The target is a cold-shock protein.

Target sequence: METGTVKWFSPAEGYGFVEPDNGEDDVFLHHSEVPDEDLEEGDRLEFEVEETEKGLNATNIQPITGQPEW

Starting nanobody (VHH), numbered sequentially along the chain: QLQLVESGGGLVQAGGSLRLSCTASGSPIYMGWFRQGPGKEREFVASILWSRGSTYYADSVKGRFTISRDNAKNTLYLQMNSLKSEDTAVYYCAALVLTPGGTLERHWGKGTRVTVSS

Predicted starting complex, target first:
Amino acid sequence: METGTVKWFSPAEGYGFVEPDNGEDDVFLHHSEVPDEDLEEGDRLEFEVEETEKGLNATNIQPITGQPEW
Amino acid sequence: QLQLVESGGGLVQAGGSLRLSCTASGSPIYMGWFRQGPGKEREFVASILWSRGSTYYADSVKGRFTISRDNAKNTLYLQMNSLKSEDTAVYYCAALVLTPGGTLERHWGKGTRVTVSS
């Protein structure tokens, strides 16, 4: 389970990217993995990374509701 | 670089109310309030996720303080009710901003003084 910040998400295109907190490469977000397709830049997510034929995808996407490390 | 400007501090009687404001010059991921009382270390008060508005509070202020934001004005608020003498402190606005590498970087404001008199 990783955490990260949505870099961008296009409702029109149905996809975007999340930036992992650990500094690893951006992870692909597809609208099919997002319950309401209600992502925007700056959203905080928990997710798992799944390797696919096209690259790394985020799965089991959940919003983060807890306090960050300050 | 991100700029944080607090206002709204002052002198207030115990039991009174005060609202602090903090205007940010950038796009934070989180914002929050910390405070430092006389002879004490800086302590967490409240935070808010900027995008969705979810909030978190220190136990000592739950039910008395309310954090909120106005995205259109890029402004953070702290409504402080039922103030006590132990709430006397310099209150600091804080922000976490996204670095180019995807990590979160902390920034502090200069602080605004709140004095609660008996």

Every structure and effect described here comes from computational prediction, not measurement.

The first mutant makes the binder changes Y30->I and R106->M. Y30 hydrogen-bonds to target R44 and lies against P68 and W70, while R106 rests on W70 and bonds to its backbone. The pair is predicted to be severely damaging, so the starting design remains the baseline. No reliable binding arrangement emerges, possibly because two supports for W70 change at once.

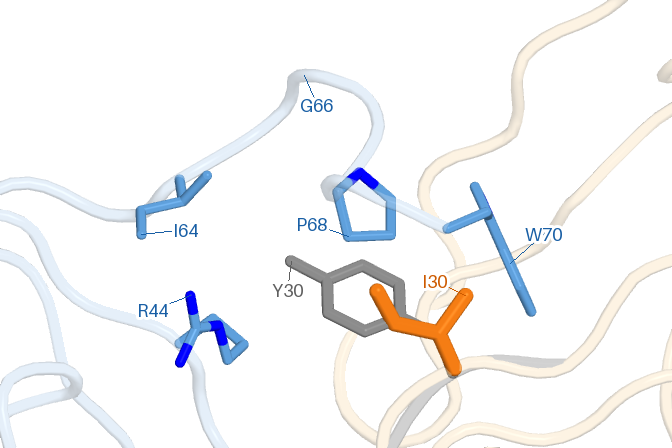
Y30->I overlaid on the baseline pose, with the old side chain gray, the new one orange, and target residues including R44, P68 and W70 blue. Throughout, dashed lines are the polar contacts of just the one model drawn; a bond that most other predictions lack is treated as absent in the text.

Next come I29->M, Y30->R and G101->R. I29 touches target T5 and, like Y30, R44; G101 only grazes target G23. This mutant is predicted to bind far more weakly. Its placement is uncertain, though an arginine beside target R44 could plausibly cause repulsion.

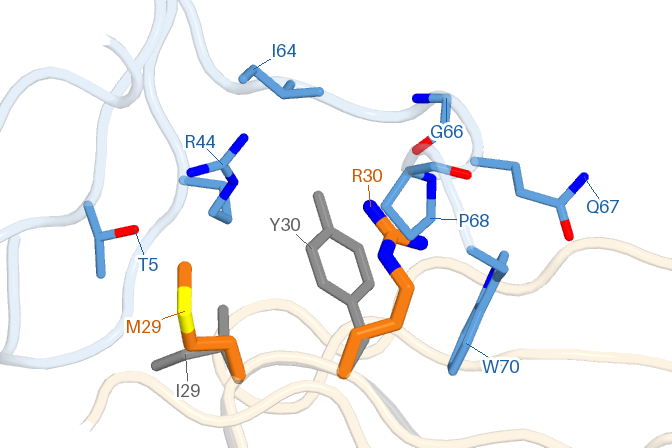
Y30->R and I29->M on the baseline pose, near target T5, R44 and W70.

A94->M and G102->H enlarge two small residues. A94 sits against target W70, and G102 brushes target E19, P20 and D21. The result is a large predicted loss. There is no dependable pose, but methionine may crowd the space that alanine leaves for W70.

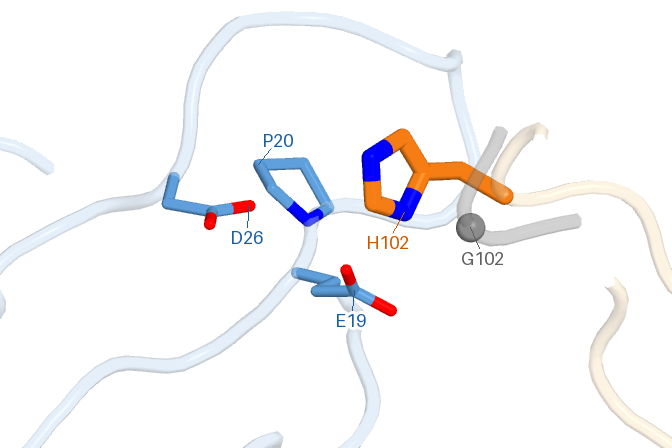
G102->H on the baseline pose, beside target E19, P20 and D26.

R52->Y replaces a residue that forms salt bridges with target D38 and D43, and Y56->F alters a ring lying on target Q67. Together they are predicted to be tolerated, and the baseline stands. The binder shifts: F56 keeps Q67, while Y52 meets target T5, K7 and E41 and hydrogen-bonds to E19. These contacts may offset the lost salt bridges.

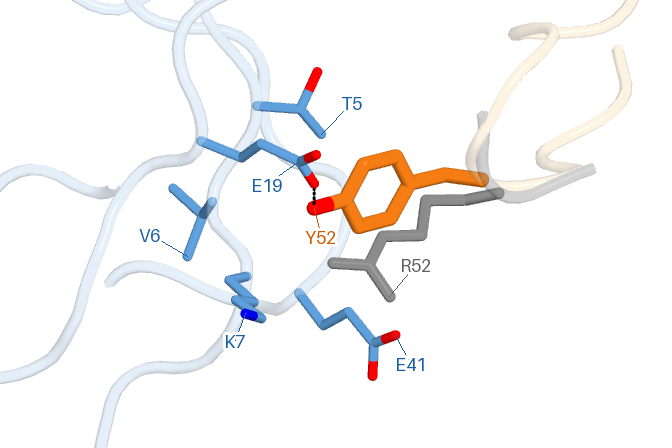
R52->Y near target T5, K7, E19 and E41, with the baseline overlaid on the new pose.

In L49->E with S54->Y, the original leucine skims target G42 and R44, and the serine has no consistent partner. The mutant is a poorer predicted binder. It cannot be placed reliably, but glutamate may be unwelcome so near target D43.

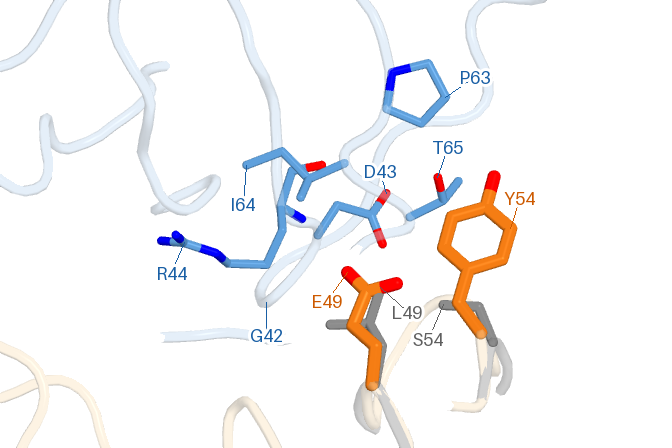
L49->E and S54->Y on the baseline pose, with target G42, D43 and R44.

The next changes are G32->F and S51->R. G32 lies at the edge of target W70, while S51 touches target G42 and hydrogen-bonds to D43. Predicted binding is much weaker. With no trustworthy pose, crowding by either larger side chain is only a guess.

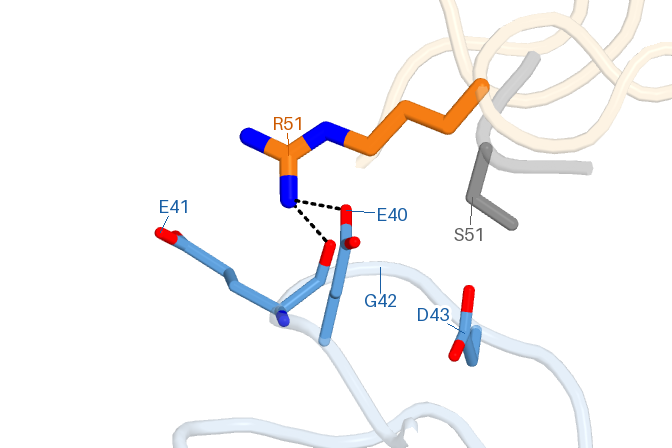
S51->R beside target E40, E41, G42 and D43.

S47->T and L96->Q alter two neighbours of target W70; S47 also hydrogen-bonds to target Q67, and L96 touches P68. Predicted binding is about the same, so neither is kept. In a shifted pose, T47 loses its bond, while Q96 preserves leucine's contacts and bonds to the target E69 backbone, perhaps compensating.

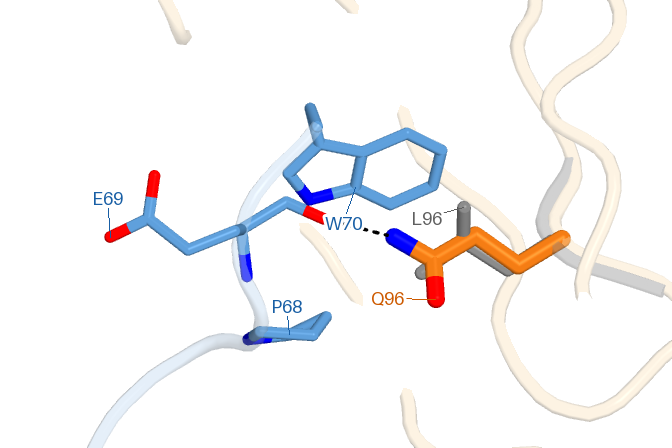
L96->Q near target P68, E69 and W70, with the baseline overlaid on the new pose.

Y30->F removes the hydroxyl from the tyrosine bonded to target R44, and P100->T changes a residue without a steady partner. The pair is predicted to be tolerated but is not carried forward. The binder moves, setting F30 against target G42, Q67, P68 and W70, while T100 stays unengaged. The aromatic ring seems to supply much of what position 30 needs.

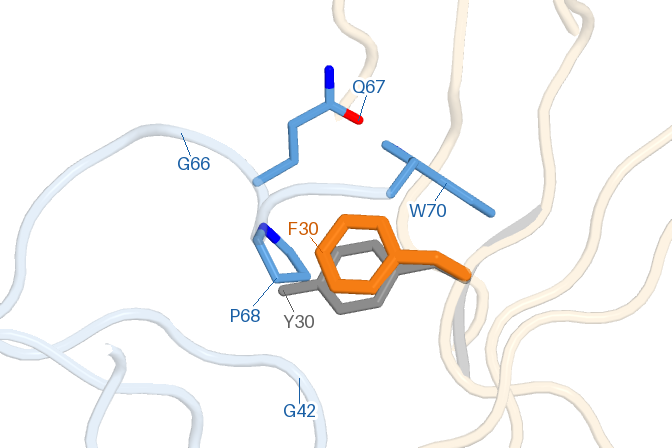
Y30->F near target G42, Q67, P68 and W70, with the baseline overlaid on the new pose.

L98->F and L104->R replace two leucines, the first resting on target T5 and the second just reaching T5 and R44. This is a predicted gain, and it becomes the baseline. F98 spreads across target T5, K7 and E19. R104 forms a salt bridge and a backbone hydrogen bond with E19, and bonds to the target E69 backbone. Elsewhere, binder I29 moves to target E41, and Y30 trades target R44 for the G42 backbone. Broader packing, charge pairing or both could be responsible.

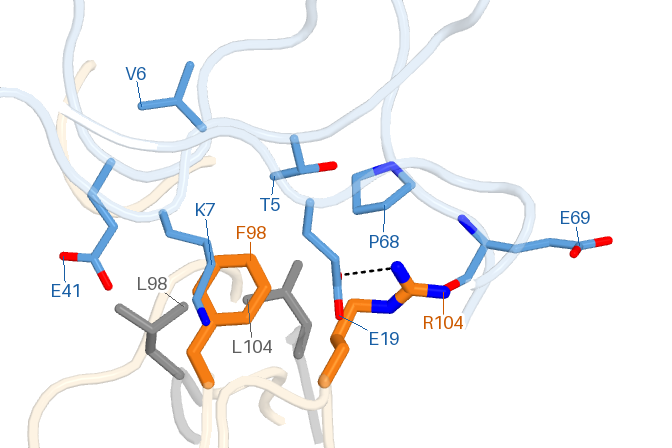
L98->F and L104->R near target T5, K7, E19 and E69, with the previous binder overlaid on the new pose.

P28->V changes a residue with no regular target contact, while R104->L removes the arginine paired with target E19. The mutant is predicted to bind more tightly, and both changes are kept. L104 retains the backbone bond to E19 and touches target T5 and P68; V28 finds no partner. The salt bridge therefore looks dispensable, although the contacts do not show which change helps.

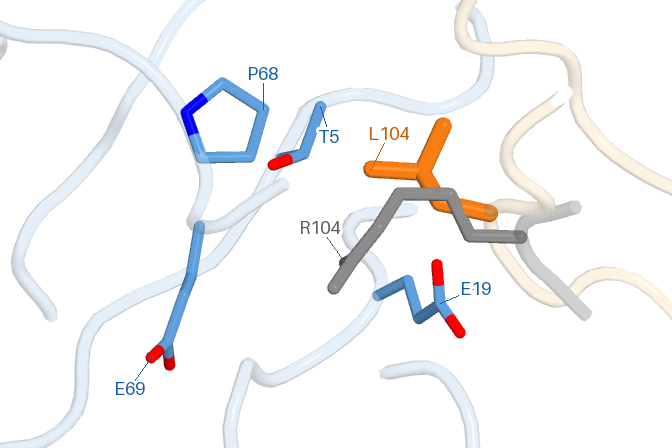
R104->L among target T5, E19, P68 and E69.

L96->Y and R106->L follow. L96 lies on target P68 and W70, and R106 bonds to the W70 backbone. The predicted loss is large. Y96 keeps those contacts and adds a bond to the target E69 backbone, but L106 can only lean on W70. Losing arginine's hydrogen bond and its charge at the target's acidic end may be the cost.

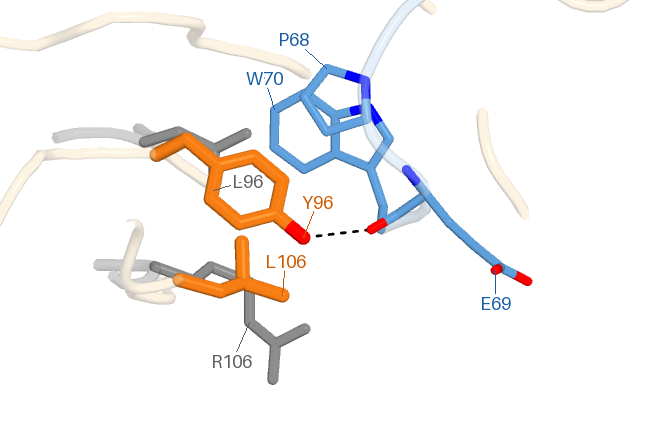
L96->Y and R106->L around target P68, E69 and W70.

Y30->F now appears with G102->I. In this baseline, Y30 bonds to the target G42 backbone, and G102 lightly touches target K7 and E19. The combination is predicted to be damaging. F30 keeps target Q67, P68 and W70 but loses G42, while the I102 backbone bonds to K7. Since phenylalanine was tolerated earlier, either the hydroxyl matters more in this pose or isoleucine may suit the loop poorly.

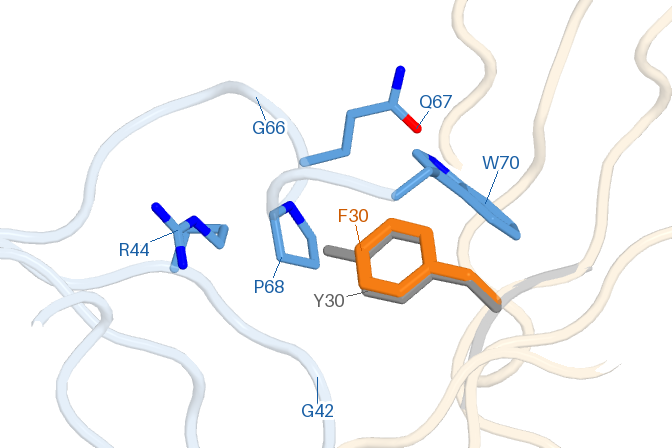
Y30->F beside target G42, Q67, P68 and W70.

Y30->S, S47->T and R52->I change three polar contacts: Y30 with target G42, S47 with Q67, and R52 with D38, E40 and D43. This is a far poorer predicted binder. S30 bonds to Q67 but gives up G42 and P68, T47 keeps only target W70, and I52 touches target T65 in place of the acidic patch. The missing ring and salt bridges are the likelier causes, as T47 appeared in a tolerated mutant.

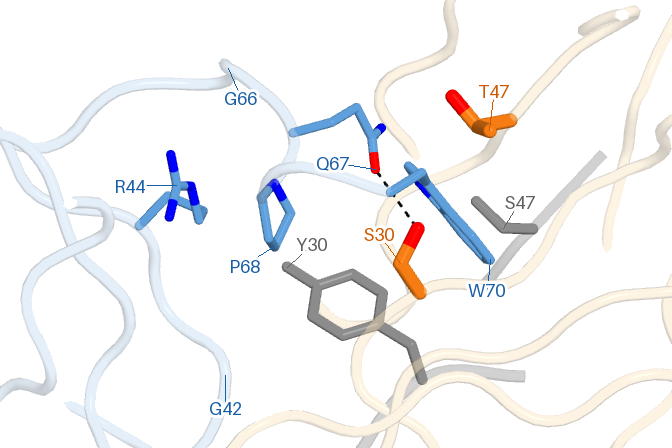
Y30->S and S47->T near target G42, Q67, P68 and W70.

Y30->N replaces the ring spanning target G42, Q67, P68 and W70, and G32->I enlarges a marginal neighbour of W70. Modelled binding weakens sharply. No convincing pose results; asparagine probably cannot cover the same surface, and isoleucine may obstruct the tryptophan.

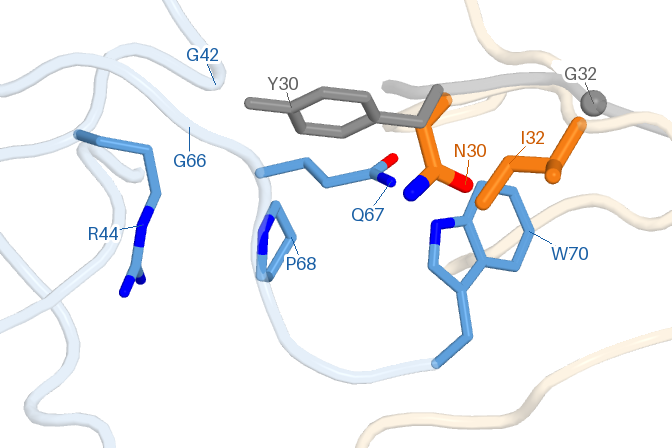
Y30->N and G32->I on the baseline pose, near target G42, P68 and W70.

A95->L and G102->Y affect residues making only glancing contact, A95 with target W70 and G102 with target K7 and E19. The mutant is predicted to bind more weakly. L95 still hardly reaches W70, while Y102 lies against K7 and bonds to it through the backbone. These contacts do not explain the loss.

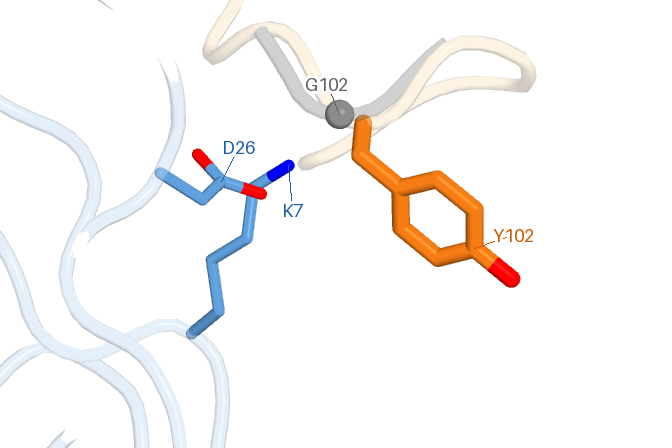
G102->Y with target K7 and D26.

Another mutant combines Y30->V, L96->F and G102->A. Y30 and L96 both press on target P68 and W70, while G102 sits near target K7 and E19. A large predicted loss follows. The complex is too uncertain to interpret, but the result fits the other mutants lacking a ring at position 30.

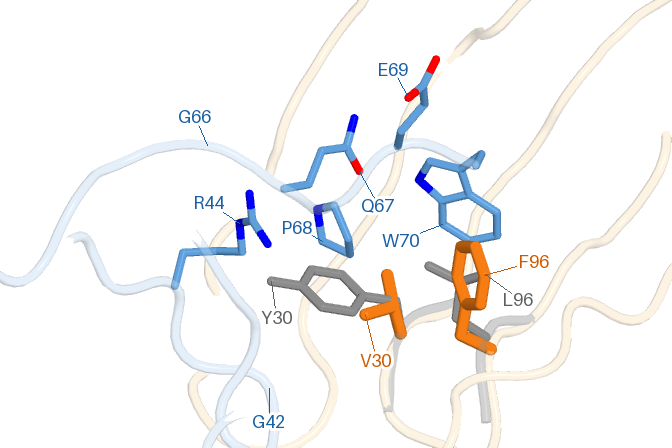
Y30->V and L96->F on the baseline pose, near target G42, P68 and W70.

L49->Q, S51->A and T103->R span two patches. L49 touches target G42, S51 bonds to the target E41 backbone, and T103 scarcely meets target E19. The set is predicted to be advantageous and becomes the baseline. A51 loses its bond, but Q49 bonds to the E41 backbone and target D43 while keeping G42. R103 forms a salt bridge with E19 and touches target G23. Hydrogen-bond donors and positive charge plausibly suit these acidic surfaces, though no single change can be credited.

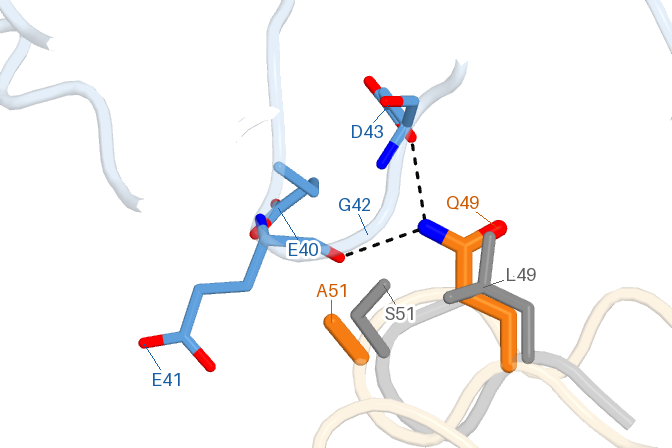
L49->Q and S51->A beside target E40, E41, G42 and D43.

I29->N and Y30->I alter adjacent residues, with I29 resting on target E41 and Y30 reaching from target G42 to W70. They are predicted to be strongly damaging. No reliable pose remains, perhaps again because the ring is gone.

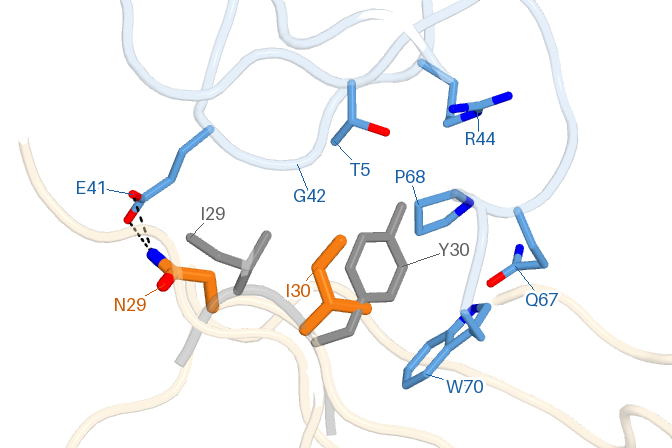
Y30->I and I29->N near target E41, G42, P68 and W70.

The best design carries P28->V, L49->Q, S51->A, L98->F and T103->R. It is a far better predicted binder than the start, with a confidently modelled interface.

Final sequence: QLQLVESGGGLVQAGGSLRLSCTASGSVIYMGWFRQGPGKEREFVASIQWARGSTYYADSVKGRFTISRDNAKNTLYLQMNSLKSEDTAVYYCAALVFTPGGRLERHWGKGTRVTVSS

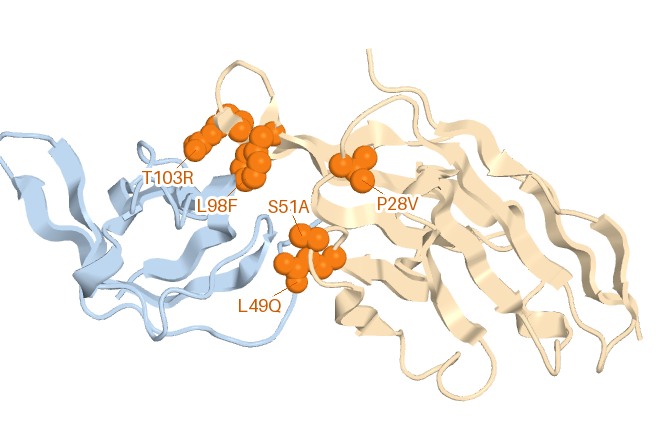
The whole final complex, with the target pale blue, the binder pale orange, and side chains that differ from the start as orange spheres.

The predictions favor a binder that surrounds target W70, using Y30, F34, S47, A94, L96 and R106, while binder F44, S47 and Y56 hold target Q67. Position 30 appears to need an aromatic ring, with tyrosine also bonding to the target G42 backbone. Arginine at 106 offers both packing and a hydrogen bond.

Along the target's acidic stretch from D38 to D43, the favored binder residues are a positive R52 and a neutral, hydrogen-bonding Q49. On the strands bearing target T5, K7 and E19, they are a broad aromatic F98, a positive R103 and a hydrophobic L104, with backbone bonds from positions 102 and 104.

The predictions argue against a nonaromatic residue at binder position 30, an acid at 49, hydrophobic replacements at 106, and added bulk at 32, 94 or 102. Each of these was tested alongside other changes, so the warnings are inferences, and the one for position 30 has the most support.